Near the start of the target chain, in an exposed loop, sits a valine that five side chains of the starting binder crowd around. The target is the sugar 3,4-ketoisomerase QdtA cupin domain-containing protein from a Nitrosopumilaceae archaeon, and the binder is a nanobody. Nobody has measured binding here: every structure and every effect described below is computed by a structure prediction model.

Target sequence: MKPPRVEDLPRRIDLERHVTRSTGDRAPNGHLTVVWRDWDEILDHPPRMVYLTSVDKGGRKGPHLHLRRNSYFLCTGGAVVFVIRTGGGYQEIKLSESDAAMVYVPRNFASAHVNISDGPSQVLALADLAWRPDDNEMENVEFDGYDWGKWAAGAG

Starting nanobody: QVQLVETGGGLVQAGGSLRLSCAASGNISSIYIMGWFRQAPGKQRELVAAIFKDGNKYYADSVKGRFTISRDNTKGSVYLQMNSLKPEDTAVYYCAAYAKSGLVKLKGYWGRGTQVTVSS

Numbering simply counts along each chain. The valine is the target's V6, touched by the binder's I33, F37, L47, Y98 and L106. Beside it runs a strand, R11 to D14, that faces the binder's third loop (CDR3). There, V104 makes a backbone H-bond to R11, L103 packs on I13, D40 and I42, and K100 and K105 form salt bridges with D14 and E41. The second loop (CDR2) covers another patch: F52 on L9 and R11, N56 on Q91, Y58 on P4 and L9, and Y59 on G88. From the first loop (CDR1), Y32 packs on R11.

## Round 1: N56Q, L103K and V104A

Together, these three mutations are predicted to be very harmful, so the best design so far remains the starting one. N56 lies in CDR2 against the target's Q91, while L103 and V104 lie in CDR3 against I13 and I42. With all three replaced, the model cannot settle on a trustworthy placement, so no new contacts can be read. Lysine may suffer from holding its charge against the two isoleucines, but nothing here separates the three mutations.

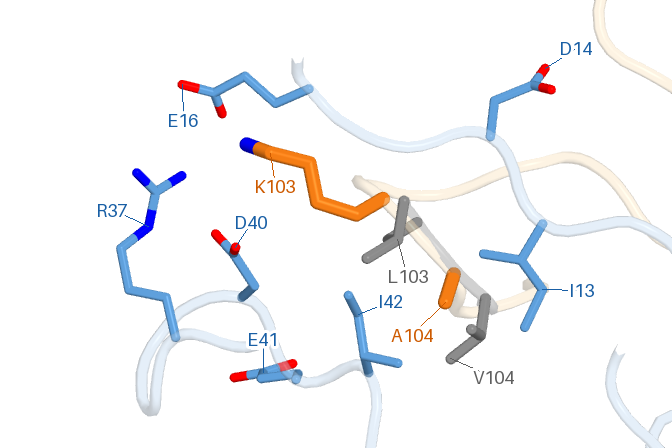
Close-up of L103K and V104A, with the old side chains in gray, the new ones in orange and the target's I13, D14, E16, R37, D40, E41 and I42 in blue. These views use one predicted model apiece and draw its polar contacts as dashes; some don't hold up in repeat predictions, and the text doesn't count them.

## Round 2: Y98R

This CDR3 mutation comes out far behind in the prediction, and the starting design stays the best so far. Y98 rests its ring on the target's V6. With arginine there, the model loses confidence in how the two proteins dock. A likely reason is charge: V6 is purely greasy and offers arginine's positive group nothing to pair with.

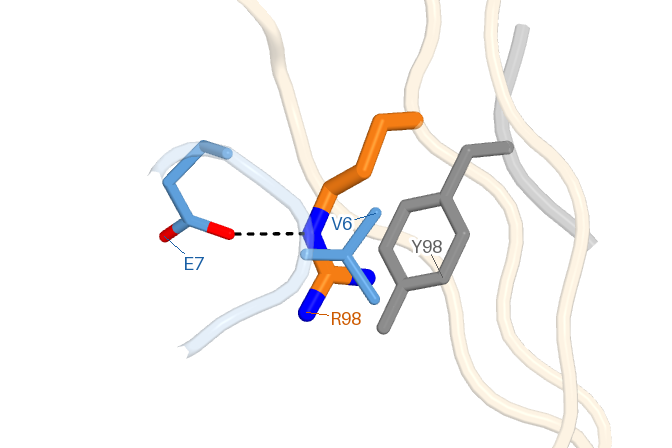
Close-up of Y98R beside the target's V6 and E7.

## Round 3: F52Y

The mutation is predicted to be helpful and becomes part of the best design so far. F52, in CDR2, packs on the target's L9 and R11. Y52 still packs on R11, adds P10 and Q91, and its side chain makes H-bonds to the backbone of P10 and to Q91. Nearby, the binder's Y59 gains a backbone-to-backbone H-bond with T86 but leaves G88. The probable benefit is the added hydroxyl, which lets an aromatic ring also satisfy polar neighbors.

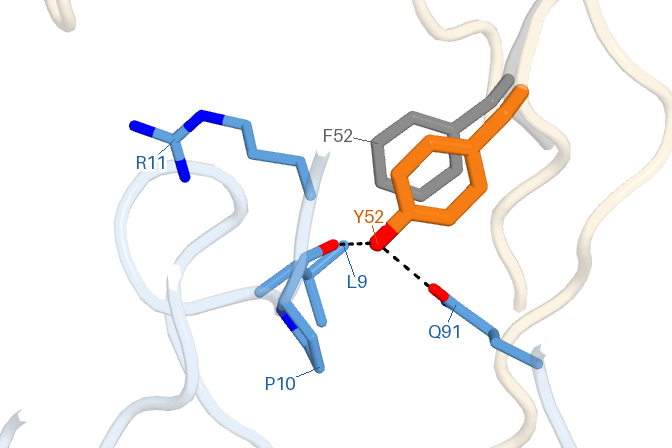
Close-up of F52Y with the target's L9, P10, R11 and Q91.

## Round 4: Y59V, Y98G and V104G

This trio is predicted to be harmless, neither clearly better nor worse, and is not carried forward. V59 in CDR2 and G98 in CDR3 keep only faint contact with the target. G104 gives up the valine's packing on I13, I42 and Y72, yet keeps the backbone H-bond to R11 and adds one with the backbone of D14. The whole pose shifts: F37 gains P4 and R5, while Y52 loses R11. The new backbone bond may offset some lost packing, though the contacts do not show how the balance is struck.

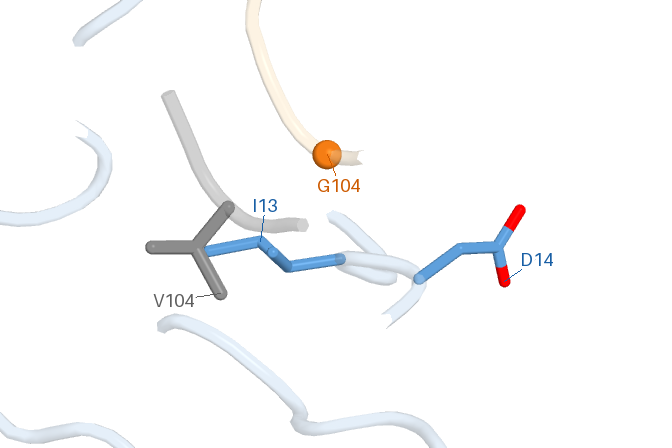
Close-up of V104G near the target's I13 and D14, with the old binder laid onto the new pose.

## Round 5: V104H

On its own, this CDR3 mutation is expected to reduce affinity severely, so the best design so far is unchanged. H104 keeps the backbone H-bond to the target's R11 and the packing on I42, and picks up D40, but loses I13 and Y72. Elsewhere, E46 leaves P3 and Y58 leaves P4. Since glycine was tolerated here in company, the trouble may be less the missing valine than the larger, more polar ring in its place.

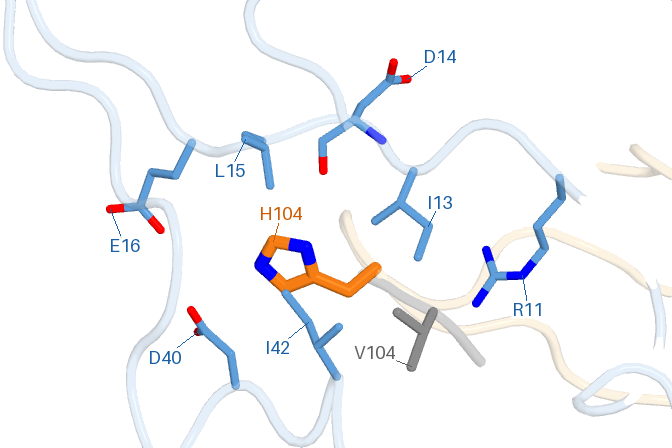
Close-up of V104H with the target's R11, I13, D14, L15, E16, D40 and I42.

## Round 6: Y98F

The prediction calls this one harmless: it ranks level with the best design so far, which stays as it is. F98 packs on the target's V6 just as Y98 did, although the binder's F37 and L47 both lose their contact with that valine. Y98's hydroxyl has no listed partner on the target, which probably explains why removing it costs so little.

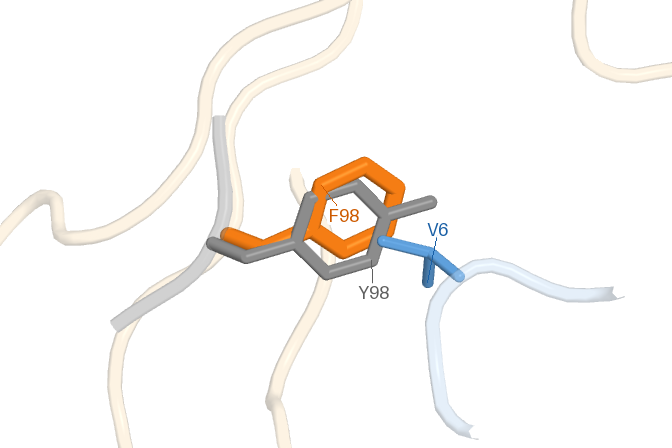
Close-up of Y98F against the target's V6.

## Round 7: Y52T, Y58H and Y98R

This combination comes out far behind in the prediction, and the best design so far keeps all three tyrosines. In CDR2, Y52 bonds to P10 and Q91, and Y58 packs on the target's P4, L9, T86 and F109; Y98 covers V6 from CDR3. After the changes, the model has no docking it trusts. Y98R was already very harmful alone, so its charge may be enough to explain the result. What the other two contribute remains unknown.

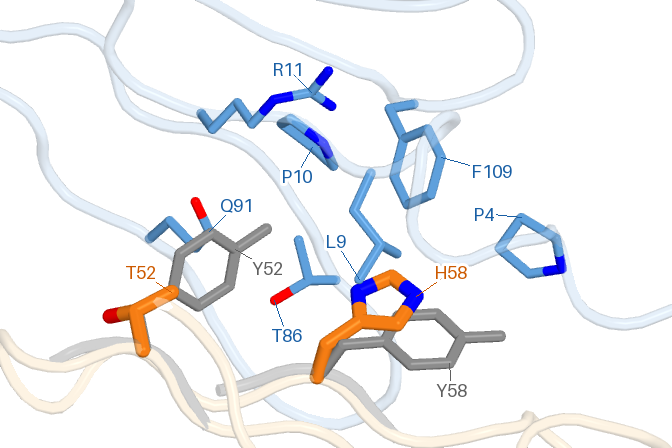
Close-up of Y52T and Y58H near the target's P4, L9, P10, R11, T86, Q91 and F109, with the variant laid onto the earlier design's pose.

## Round 8: K100W

Here the mutation is predicted to be very harmful, and K100 is retained. This CDR3 lysine forms a salt bridge with the target's D14. Once tryptophan replaces it, the predicted docking becomes unreliable. The simplest inference is that an uncharged ring cannot answer the aspartate's negative charge.

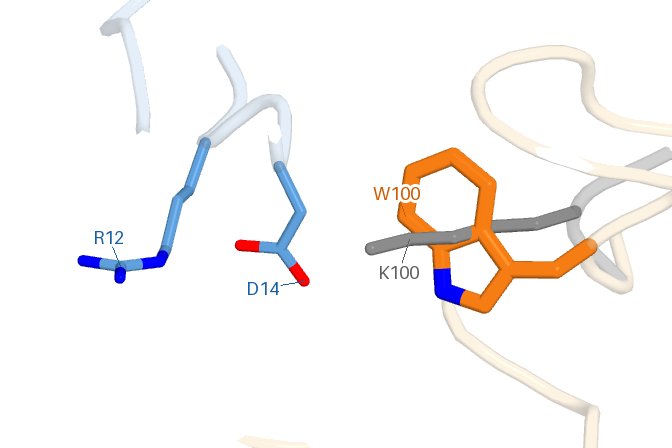
Close-up of K100W beside the target's R12 and D14.

## Round 9: N56H

Despite a new H-bond, this CDR2 mutation is expected to reduce affinity by a large margin; the best design so far stands. H56 still packs on the target's Q91 and bonds to T86. Its neighbors pay: Y52 loses R11 and its H-bond to Q91, and Y58 loses T86. Histidine is bulkier than asparagine, so it may be crowding the tyrosines beside it.

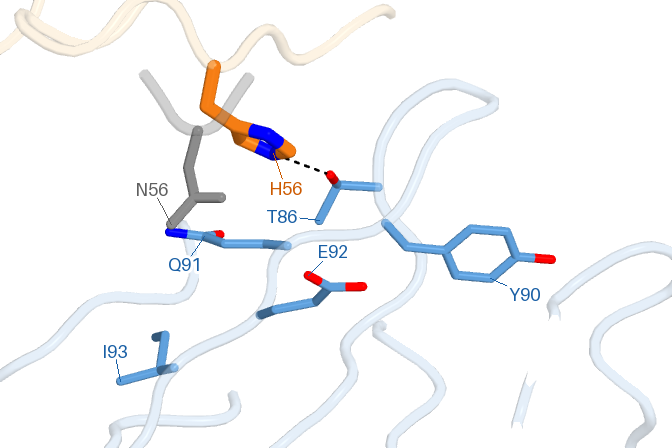
Close-up of N56H among the target's T86, Y90, Q91, E92 and I93.

## Round 10: Y32E, A50Y and Y59E

The three together come out far behind in the prediction, leaving the best design so far untouched. In CDR1, Y32 packs on the target's R11; E32 finds no lasting contact, even with that positive charge nearby. In CDR2, Y50 gains V6 and L9 where A50 made almost no contact, but E59 loses both the packing on G87 and the backbone H-bond with T86. Swapping two aromatic rings for charged side chains is a plausible cause, though the mutations cannot be judged singly.

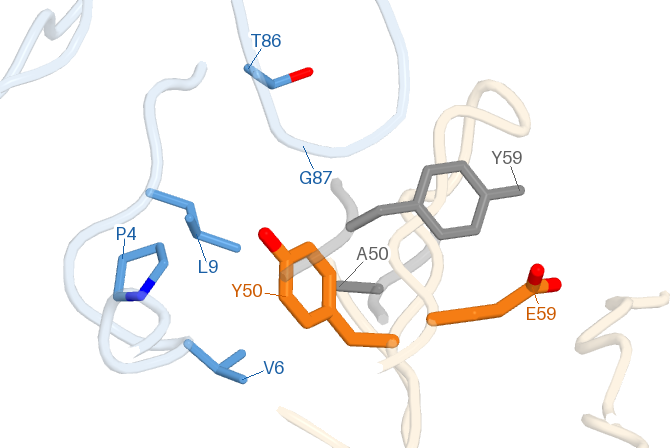
Close-up of A50Y and Y59E with the target's P4, V6, L9, T86 and G87.

## Round 11: Y58N

This single CDR2 mutation is predicted to be very harmful, so Y58 stays in the best design so far. The tyrosine's ring packs on the target's P4, L9, T86 and F109. With N58, the model no longer gives a dependable complex. Asparagine is probably too small and too polar to cover such a largely greasy patch.

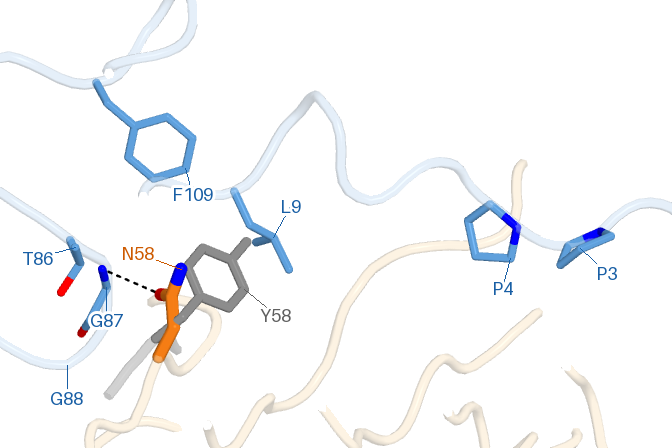
Close-up of Y58N with the target's P3, P4, L9, T86, G87, G88 and F109.

## Round 12: Y59L

Y59L is expected to enhance affinity and joins F52Y in the best design so far. At this CDR2 position, Y59 packs on the target's G87 and shares a backbone H-bond with T86. L59 packs on G88 instead, and the H-bond is absent from this pose. Y52 also loses R11, and K64 loses G88. The contact list therefore does not explain the gain; perhaps a greasy side chain without a hydroxyl simply suits the glycines better.

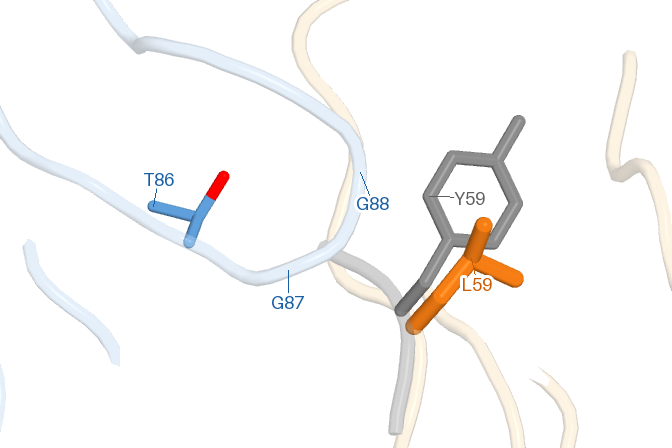
Close-up of Y59L against the target's T86, G87 and G88.

## Round 13: L103Y

Alone, this CDR3 mutation comes out far behind in the prediction, and L103 is kept for now. The leucine packs on the target's I13, D40 and I42. Y103 leaves all three and packs on L15 and E16, while V104 loses Y72 and L106 gains R11. The larger tyrosine may not fit the leucine's place with the rest of the loop unchanged.

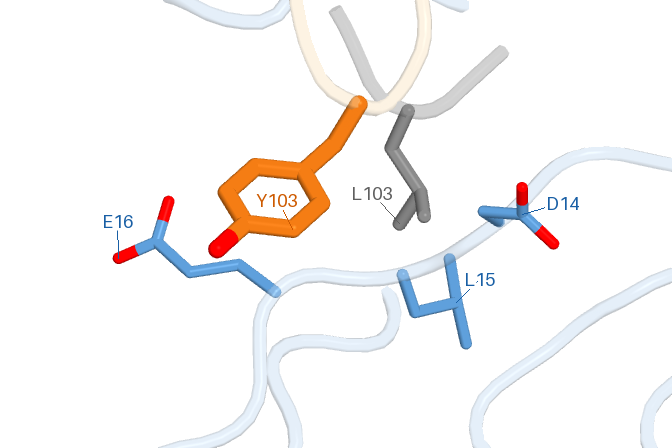
Close-up of L103Y near the target's D14, L15 and E16, with the old binder laid onto the new pose.

## Round 14: Y98F, L103Y and L106F

As a set, these CDR3 mutations are predicted to be helpful, and all three enter the best design so far. Y103 now packs on the target's I13, L15, D40 and I42 and makes an H-bond to E16. F106 keeps V6 and adds E7 and R11, while F98 holds V6. F37 and L47 lose V6, and V104 loses Y72. The wider reach of the larger aromatic rings at 103 and 106 probably helps, but no variant tells us which mutation matters most.

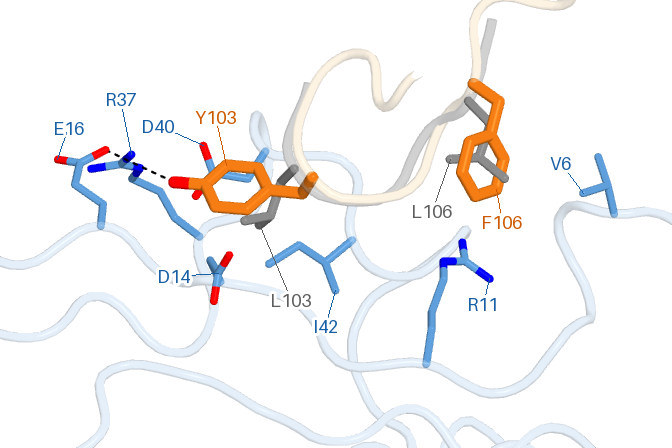
Close-up of L103Y and L106F with the target's V6, R11, D14, E16, R37, D40 and I42.

## Round 15: N56R, K100S and Y103E

This last trio is expected to reduce affinity drastically and is not adopted. N56 packs on the target's Q91, K100 by now makes only slight contact with R12 and D14, and Y103 is the well-connected ring from the previous round. With all three changed, the model offers no docking worth reading. E103 would bring negative charge close to D40 and E16, a likely source of repulsion, but the mutations were not tested apart.

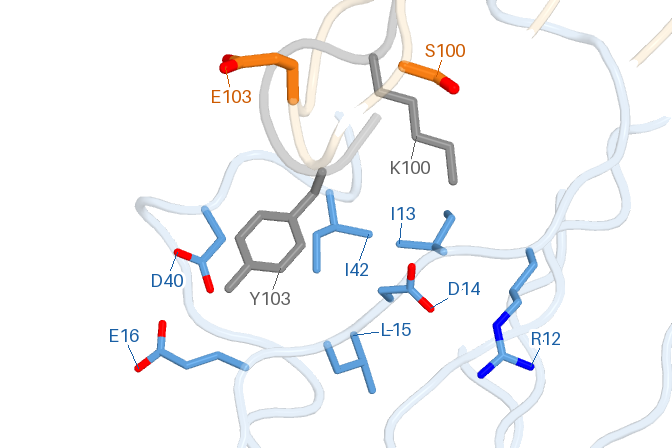
Close-up of K100S and Y103E with the target's R12, I13, D14, L15, E16, D40 and I42, the variant laid onto the earlier design's pose.

## The overall best

The best design overall is the one from round 14, carrying F52Y, Y59L, Y98F, L103Y and L106F. It is predicted to be far better than the starting design, with a confidently modelled interface. In it, L59 again shares a backbone H-bond with the target's T86.

Final nanobody: QVQLVETGGGLVQAGGSLRLSCAASGNISSIYIMGWFRQAPGKQRELVAAIYKDGNKYLADSVKGRFTISRDNTKGSVYLQMNSLKPEDTAVYYCAAFAKSGYVKFKGYWGRGTQVTVSS

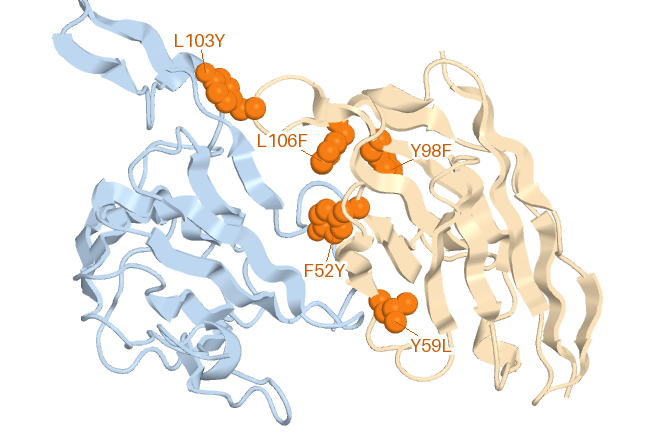
The whole final complex, with the target in pale blue, the binder in pale orange and the side chains that differ from the start as orange spheres.

## What this target wants from a binder

Around the target's V6, the predictions favor uncharged side chains. Position 98 accepts phenylalanine or tyrosine, and even glycine in company, but not arginine. Phenylalanine at 106 is promising, though tested only within a set.

Along the strand and its acidic neighbors, position 103 favors tyrosine only alongside the changes at 98 and 106; lysine and glutamate there appeared only in failing combinations. Position 104 should keep its backbone H-bond to R11 and avoid histidine. Lysine is the safer choice at 100, although its contact in the final design is slight.

In CDR2, tyrosine suits 52, where it can both pack and bond to P10 and Q91. Position 58 wants tyrosine's broad ring over P4, L9 and F109. Position 59 favors leucine beside the glycines, and 56 is best left as a compact asparagine, since every larger replacement tried there, alone or in company, fell far behind.